The target is acylphosphatase from Pseudomonas: MSRFTMHACVRGRVQGVGFRHATVQQASKLGIVGWVRNLPDGSVECLITGPQQAIDDMTDWLRTGPERAGVDSLELIARELQEFDRFEQR

The starting binder is a nanobody, numbered sequentially along its chain: QVQLVESGGGLVQAGGSLRLSCAASGRTFLLKKSGWFRQAPGKEREFVAAIGRRGDERYYADSVKGRFTISRDNAKNTVYLQMNSLKPEDTAVYYCAANERRRGGVWYIDTYLYWGQGTQVTVSS

Predicted starting complex, target first:
């Protein structure tokens, strides 16, 4: 199975609502590797690597996030493949 | 059945801007993704940007990030590509594309069923 890397920027009420923690849990469930972090501008940034089906499922989840989040937009950029041992909160 | 028509192409100097439009007609309620591809002379058609039906999910090729913005107006069944800070390497025929399914990778040309005829963008130095 081919693997792909996407950079994602999630905007909205996404910090202080458990977003990064929930992202780690969802990525682990889907077999996605990479990382997630908060940015100073209030957005959440992540890098996700996995098979296309897992990337589709992960992006579907990111459009909503955890229950307390209010996602206003999701921007994704295709990246050169990058591999990681696991999915980390940074 | 869906028809797509691009407009807004033309000749522009480097550093300039253009806004492309893609008007959809027919059974447009079926569309789940719309996007833009481009083909420079002698090159393969390449992904530029895509947008989901609601407009809150947007995808970009790394080469255009920060310079191009995709958007949509669902009342007009129209998708836009705002191209800023244009460079000579952006010169290409730009094609609007769409499909009834979003999944399968928005950057893959084979996941798009409907195509426009293309509009030429030429960026002079």

The site spans a target helix carrying Q52, D56, D57, D60 and R63, and neighbouring strands carrying F4, M6 and L74 to A78. The binder's CDR2 and adjoining framework pair with the L74 strand, while CDR3 reaches the helix and target F4 and M6. All structures and binding outcomes here are computed, and none is measured.

Binder G55, in CDR2, has no stable target contact. What does G55T do?

Result: Predicted binding is greatly reduced, and the variant cannot be placed reliably. The loop may need a backbone shape that glycine adopts more easily than threonine.

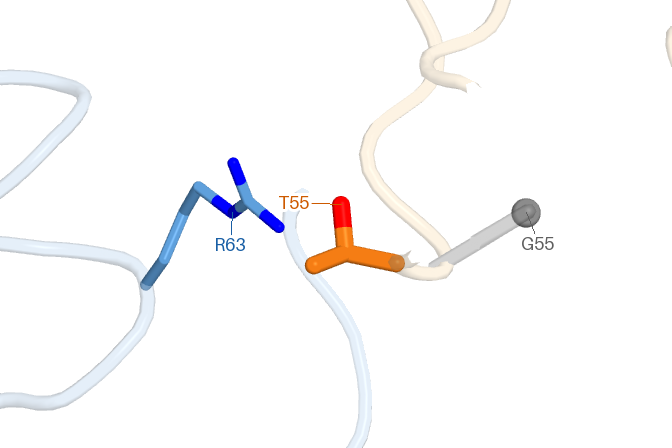
G55T is overlaid on the parent's pose near target R63, with the old residue gray, the new orange and the target blue. In every panel, a dashed line is a polar contact in that particular model; the description keeps to bonds found in a majority of the models.

Binder R58 makes backbone hydrogen bonds with target L74 and L76, and its side chain lies against target E75 in a salt bridge. How does R58Q fare?

Result: The mutation is predicted to weaken binding severely, leaving no dependable pose. The lost charge pair may contribute, but the cause is unresolved.

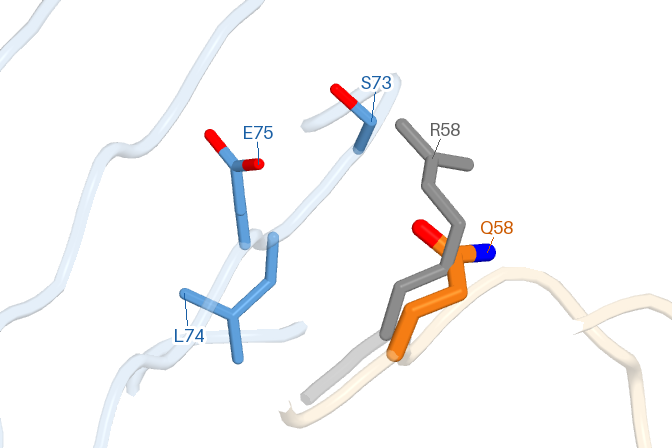
R58Q is shown with target S73, L74 and E75.

Binder L31, in CDR1, makes no lasting contact with the target. What follows from L31I?

Result: It is expected to reduce affinity. Isoleucine makes no lasting contact either, so the interface offers no explanation.

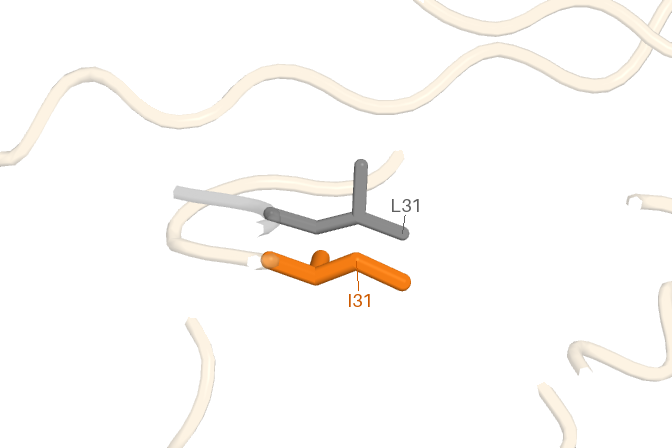
L31I is shown, with no target residue near enough to draw.

Binder E57 rests against target R63 and forms a salt bridge with it. What happens with E57K?

Result: Predicted binding is sharply reduced. Lysine forms a salt bridge with target D60, hydrogen-bonds to target T59 and touches target L74. These gains may not offset replacing the partner of R63 with a long, positive side chain.

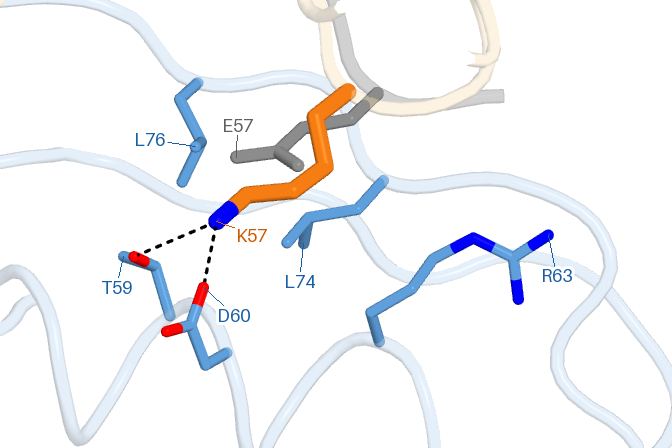
E57K is shown among target T59, D60, R63, L74 and L76.

Binder D56 pairs with target R63 and the L74 backbone, and binder R58 holds the target strand. In CDR3, R103 touches target D56 and pairs with D57 and D60, while G105 grazes target Q52 and D56. What do D56E, R58S, R103F and G105N do together?

Result: They are expected to reduce affinity greatly, and no reliable pose emerges. Removing arginines that face acidic residues is a plausible cause, but no single mutation can be blamed.

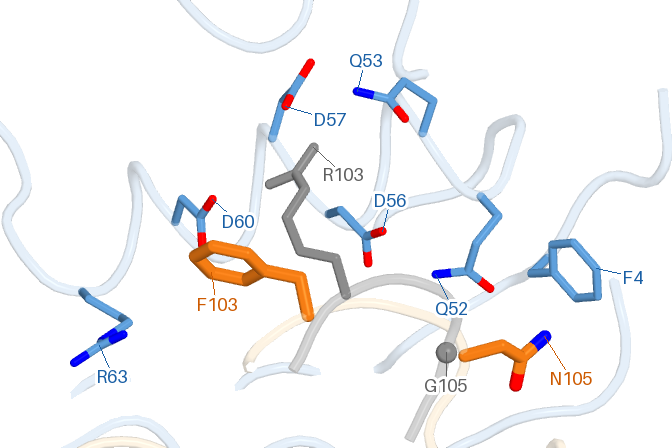
R103F and G105N are overlaid on the parent's pose near target Q52, D56, D57 and D60.

Binder R54 sits near the similarly charged target R63. Binder E57 and R103 form salt bridges to the helix, which G105 skims. How does the combination R54G, E57M, R103K and G105K perform?

Result: Predicted binding is much weaker. G54 has no stable contact, M57 lies against target T59, R63 and L74, K103 keeps the salt bridges, and K105 reaches target F4 and Q52. These contacts do not reveal which mutation is costly.

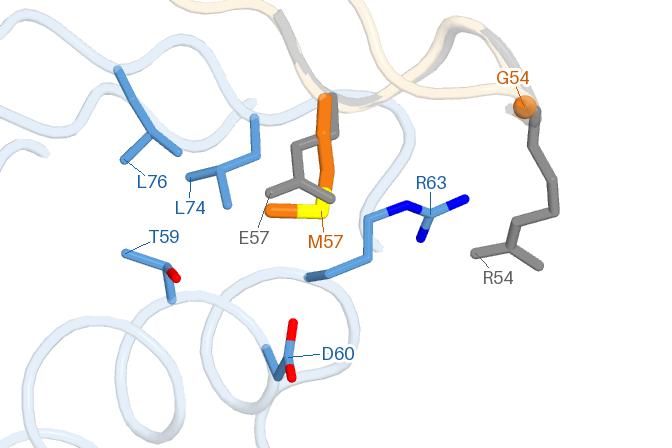
E57M and R54G are shown with target T59, R63 and L74.

The parent sequence still has binder E57 paired with target R63. What is the effect of E57T?

Result: The mutation is predicted to strengthen binding and is carried forward. Threonine hydrogen-bonds to target R63 and contacts L74. Binder D62 also settles against target R79, and binder R103 bonds to the target D56 backbone. A short side chain with both hydroxyl and methyl groups may suit this partly polar spot better than a long one.

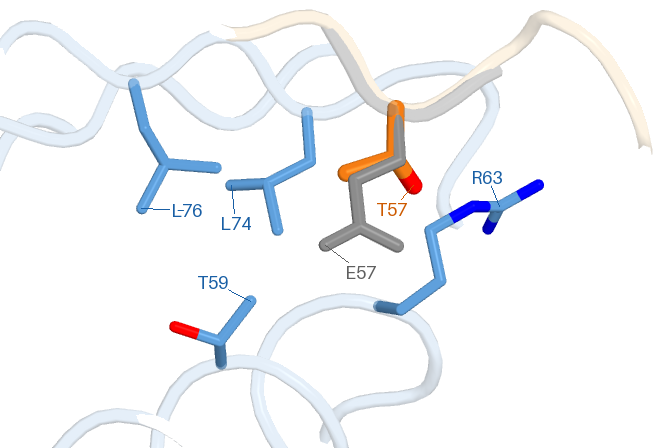
E57T is shown with target T59, R63, L74 and L76.

Binder W107, in CDR3, touches target M6 and Q52 and hydrogen-bonds to the latter. What does W107L change?

Result: It is expected to enhance affinity, and this variant becomes the parent sequence. Leucine contacts target A78 and binder Y59 now reaches target M6, though binder R103 loses its new hydrogen bond. The smaller side chain may let the nonpolar surfaces fit more closely.

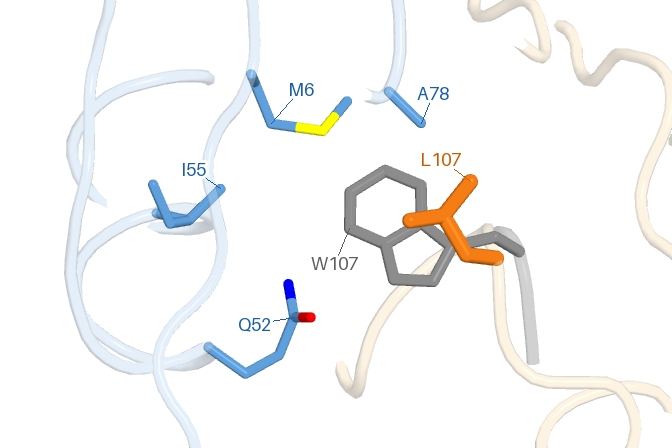
W107L is shown with target M6, Q52, I55 and A78.

The backbone of binder G104 hydrogen-bonds to target D56. How does G104N compare?

Result: Predicted binding is reduced. The bond survives and binder G105 adds another, but binder R103 no longer rests on target D56. Adding a side chain may shift the loop unfavorably.

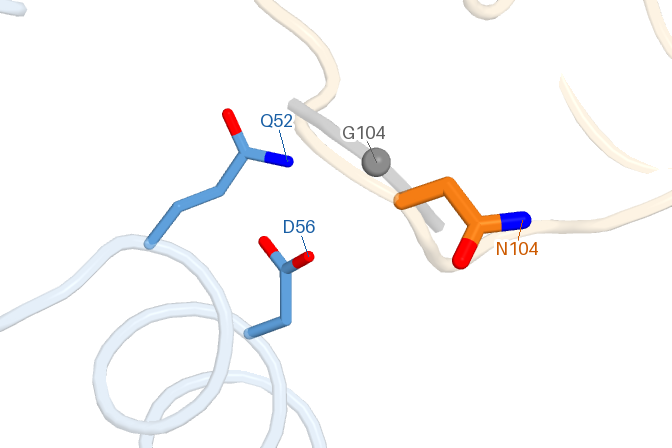
G104N is shown beside target Q52 and D56.

Binder R58 still pairs with target E75 and the backbone of L74 and L76. What comes of R58T?

Result: Predicted binding is essentially unchanged, and the parent sequence stays. Threonine keeps the backbone bonds without the E75 contacts, so the salt bridge appears dispensable here. Its preference for strands may explain the contrast with glutamine, although that variant has a different parent.

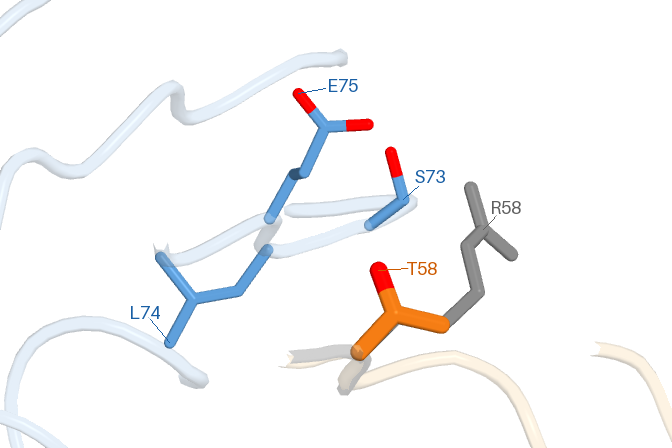
R58T is shown with target S73, L74 and E75.

Binder D56 leans on target R63 in a salt bridge and makes a backbone bond with target L74. What does D56S do?

Result: Expected affinity stays about level, and the mutation is not kept. The backbone bond remains, while binder R103 bonds to the target D56 backbone and binder R102 nears target R63. This salt bridge also seems expendable.

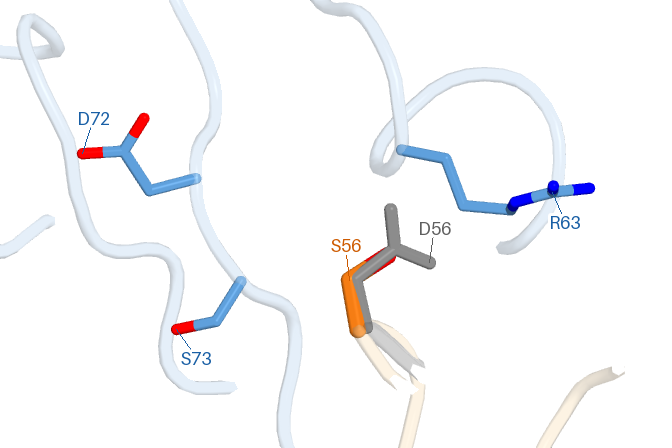
Binder D56S is shown with target R63, D72 and S73.

Binder Y59 lies against target M6 and L76. How does Y59D turn out?

Result: It is predicted to weaken binding drastically, with no credible placement on the target. Aspartate probably removes the ring's packing and puts a charge against nonpolar side chains.

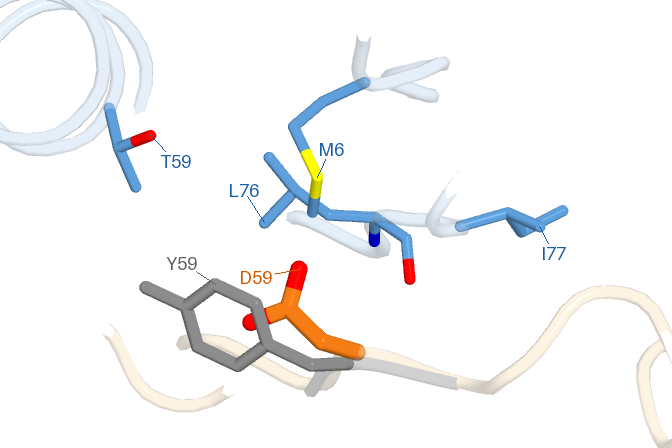
Y59D is overlaid on the parent's pose near target M6, T59, L76 and I77.

Binder L107 contacts target A78. What happens with L107I?

Result: Predicted binding hardly changes, and leucine stays. Isoleucine only brushes A78, suggesting that this particular contact matters little.

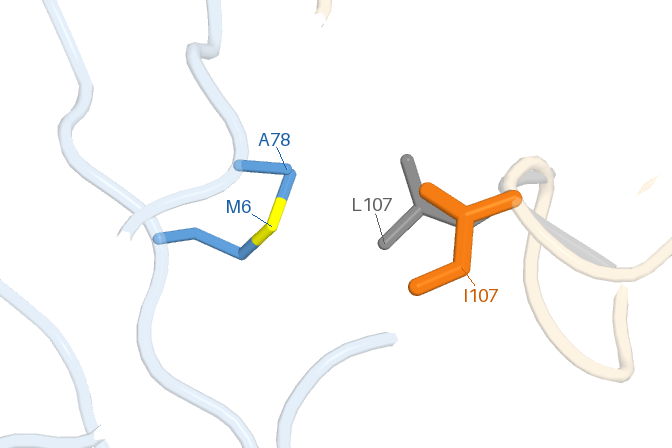
L107I is shown with target M6 and A78.

Binder R54 places a positive charge near target R63. What is the effect of R54D?

Result: Expected affinity is about the same, so the parent sequence is retained. Aspartate forms a salt bridge with R63, while binder D56 shifts its packing from target R63 to S73. The neighbouring acids may compete for one partner.

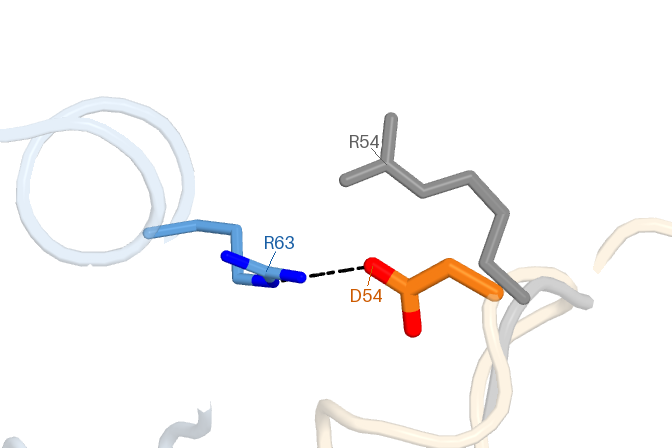
R54D is shown beside target R63.

Binder R58 runs along target L74 to L76, with its charge paired to E75. How does R58Y fare?

Result: It is predicted to weaken binding. Tyrosine keeps the backbone bonds and still touches E75. Threonine loses the salt bridge without penalty, so the ring's bulk is a likelier cause than the missing charge.

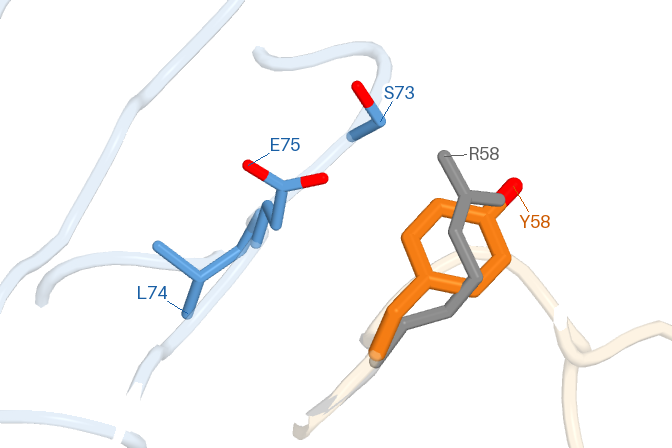
R58Y is shown with target S73, L74 and E75.

Binder G52 has no stable contact, and binder R58 holds the target strand. In CDR3, G105 grazes target Q52 and D56, and Y108 touches target F4 and Q52. What do G52R, R58T, G105L and Y108L do together?

Result: Predicted binding is improved, and all four are kept. Binder R52 forms a salt bridge with target D56, T58 retains the backbone bonds, and both leucines contact target F4 and Q52. Binder R103 loses its packing on target D56 and its bridge to D60. The new charge pair and nonpolar contacts may outweigh those losses, but only R58T is tested alone, with little effect.

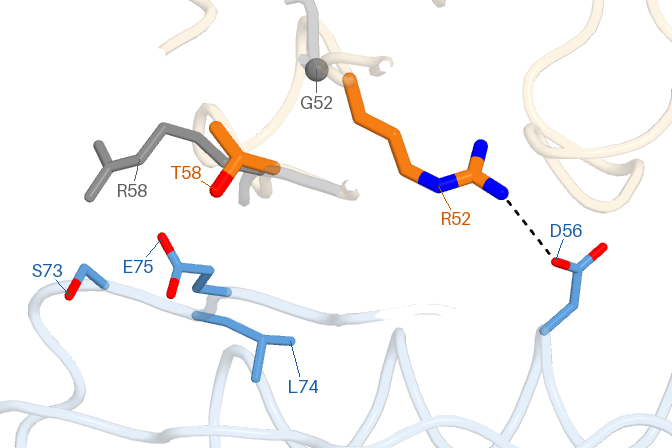
R58T and G52R are shown with target D56, S73, L74 and E75.

The best design carries G52R, E57T, R58T, G105L, W107L and Y108L, and its predicted binding is greatly improved over the start: QVQLVESGGGLVQAGGSLRLSCAASGRTFLLKKSGWFRQAPGKEREFVAAIRRRGDTTYYADSVKGRFTISRDNAKNTVYLQMNSLKPEDTAVYYCAANERRRGLVLLIDTYLYWGQGTQVTVSS

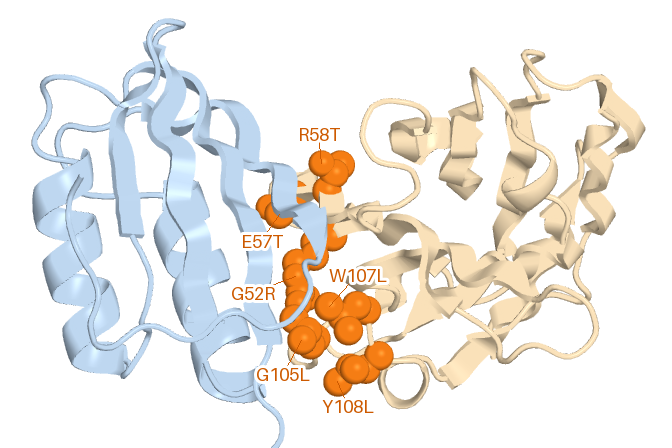
The final complex shows the target in pale blue and the binder in pale orange, with mutated side chains as orange spheres.

The predictions favor a binder whose positions 58 and 60 pair backbone to backbone with target L74, L76 and A78. Threonine suits binder 57 and is tolerated at 58. Nonpolar contact comes from binder Y59 against target M6 and L76, and from leucines at 105, 107 and 108 around target F4. Binder arginines at 52, 102 and 103 meet the helix's aspartates, and binder D62 meets target R79, though none is tested alone. Salt bridges to target R63 seem to add little.

The predictions also favor keeping binder G55, G104 and L31, and avoiding lysine at 57, glutamine or tyrosine at 58, and aspartate at 59.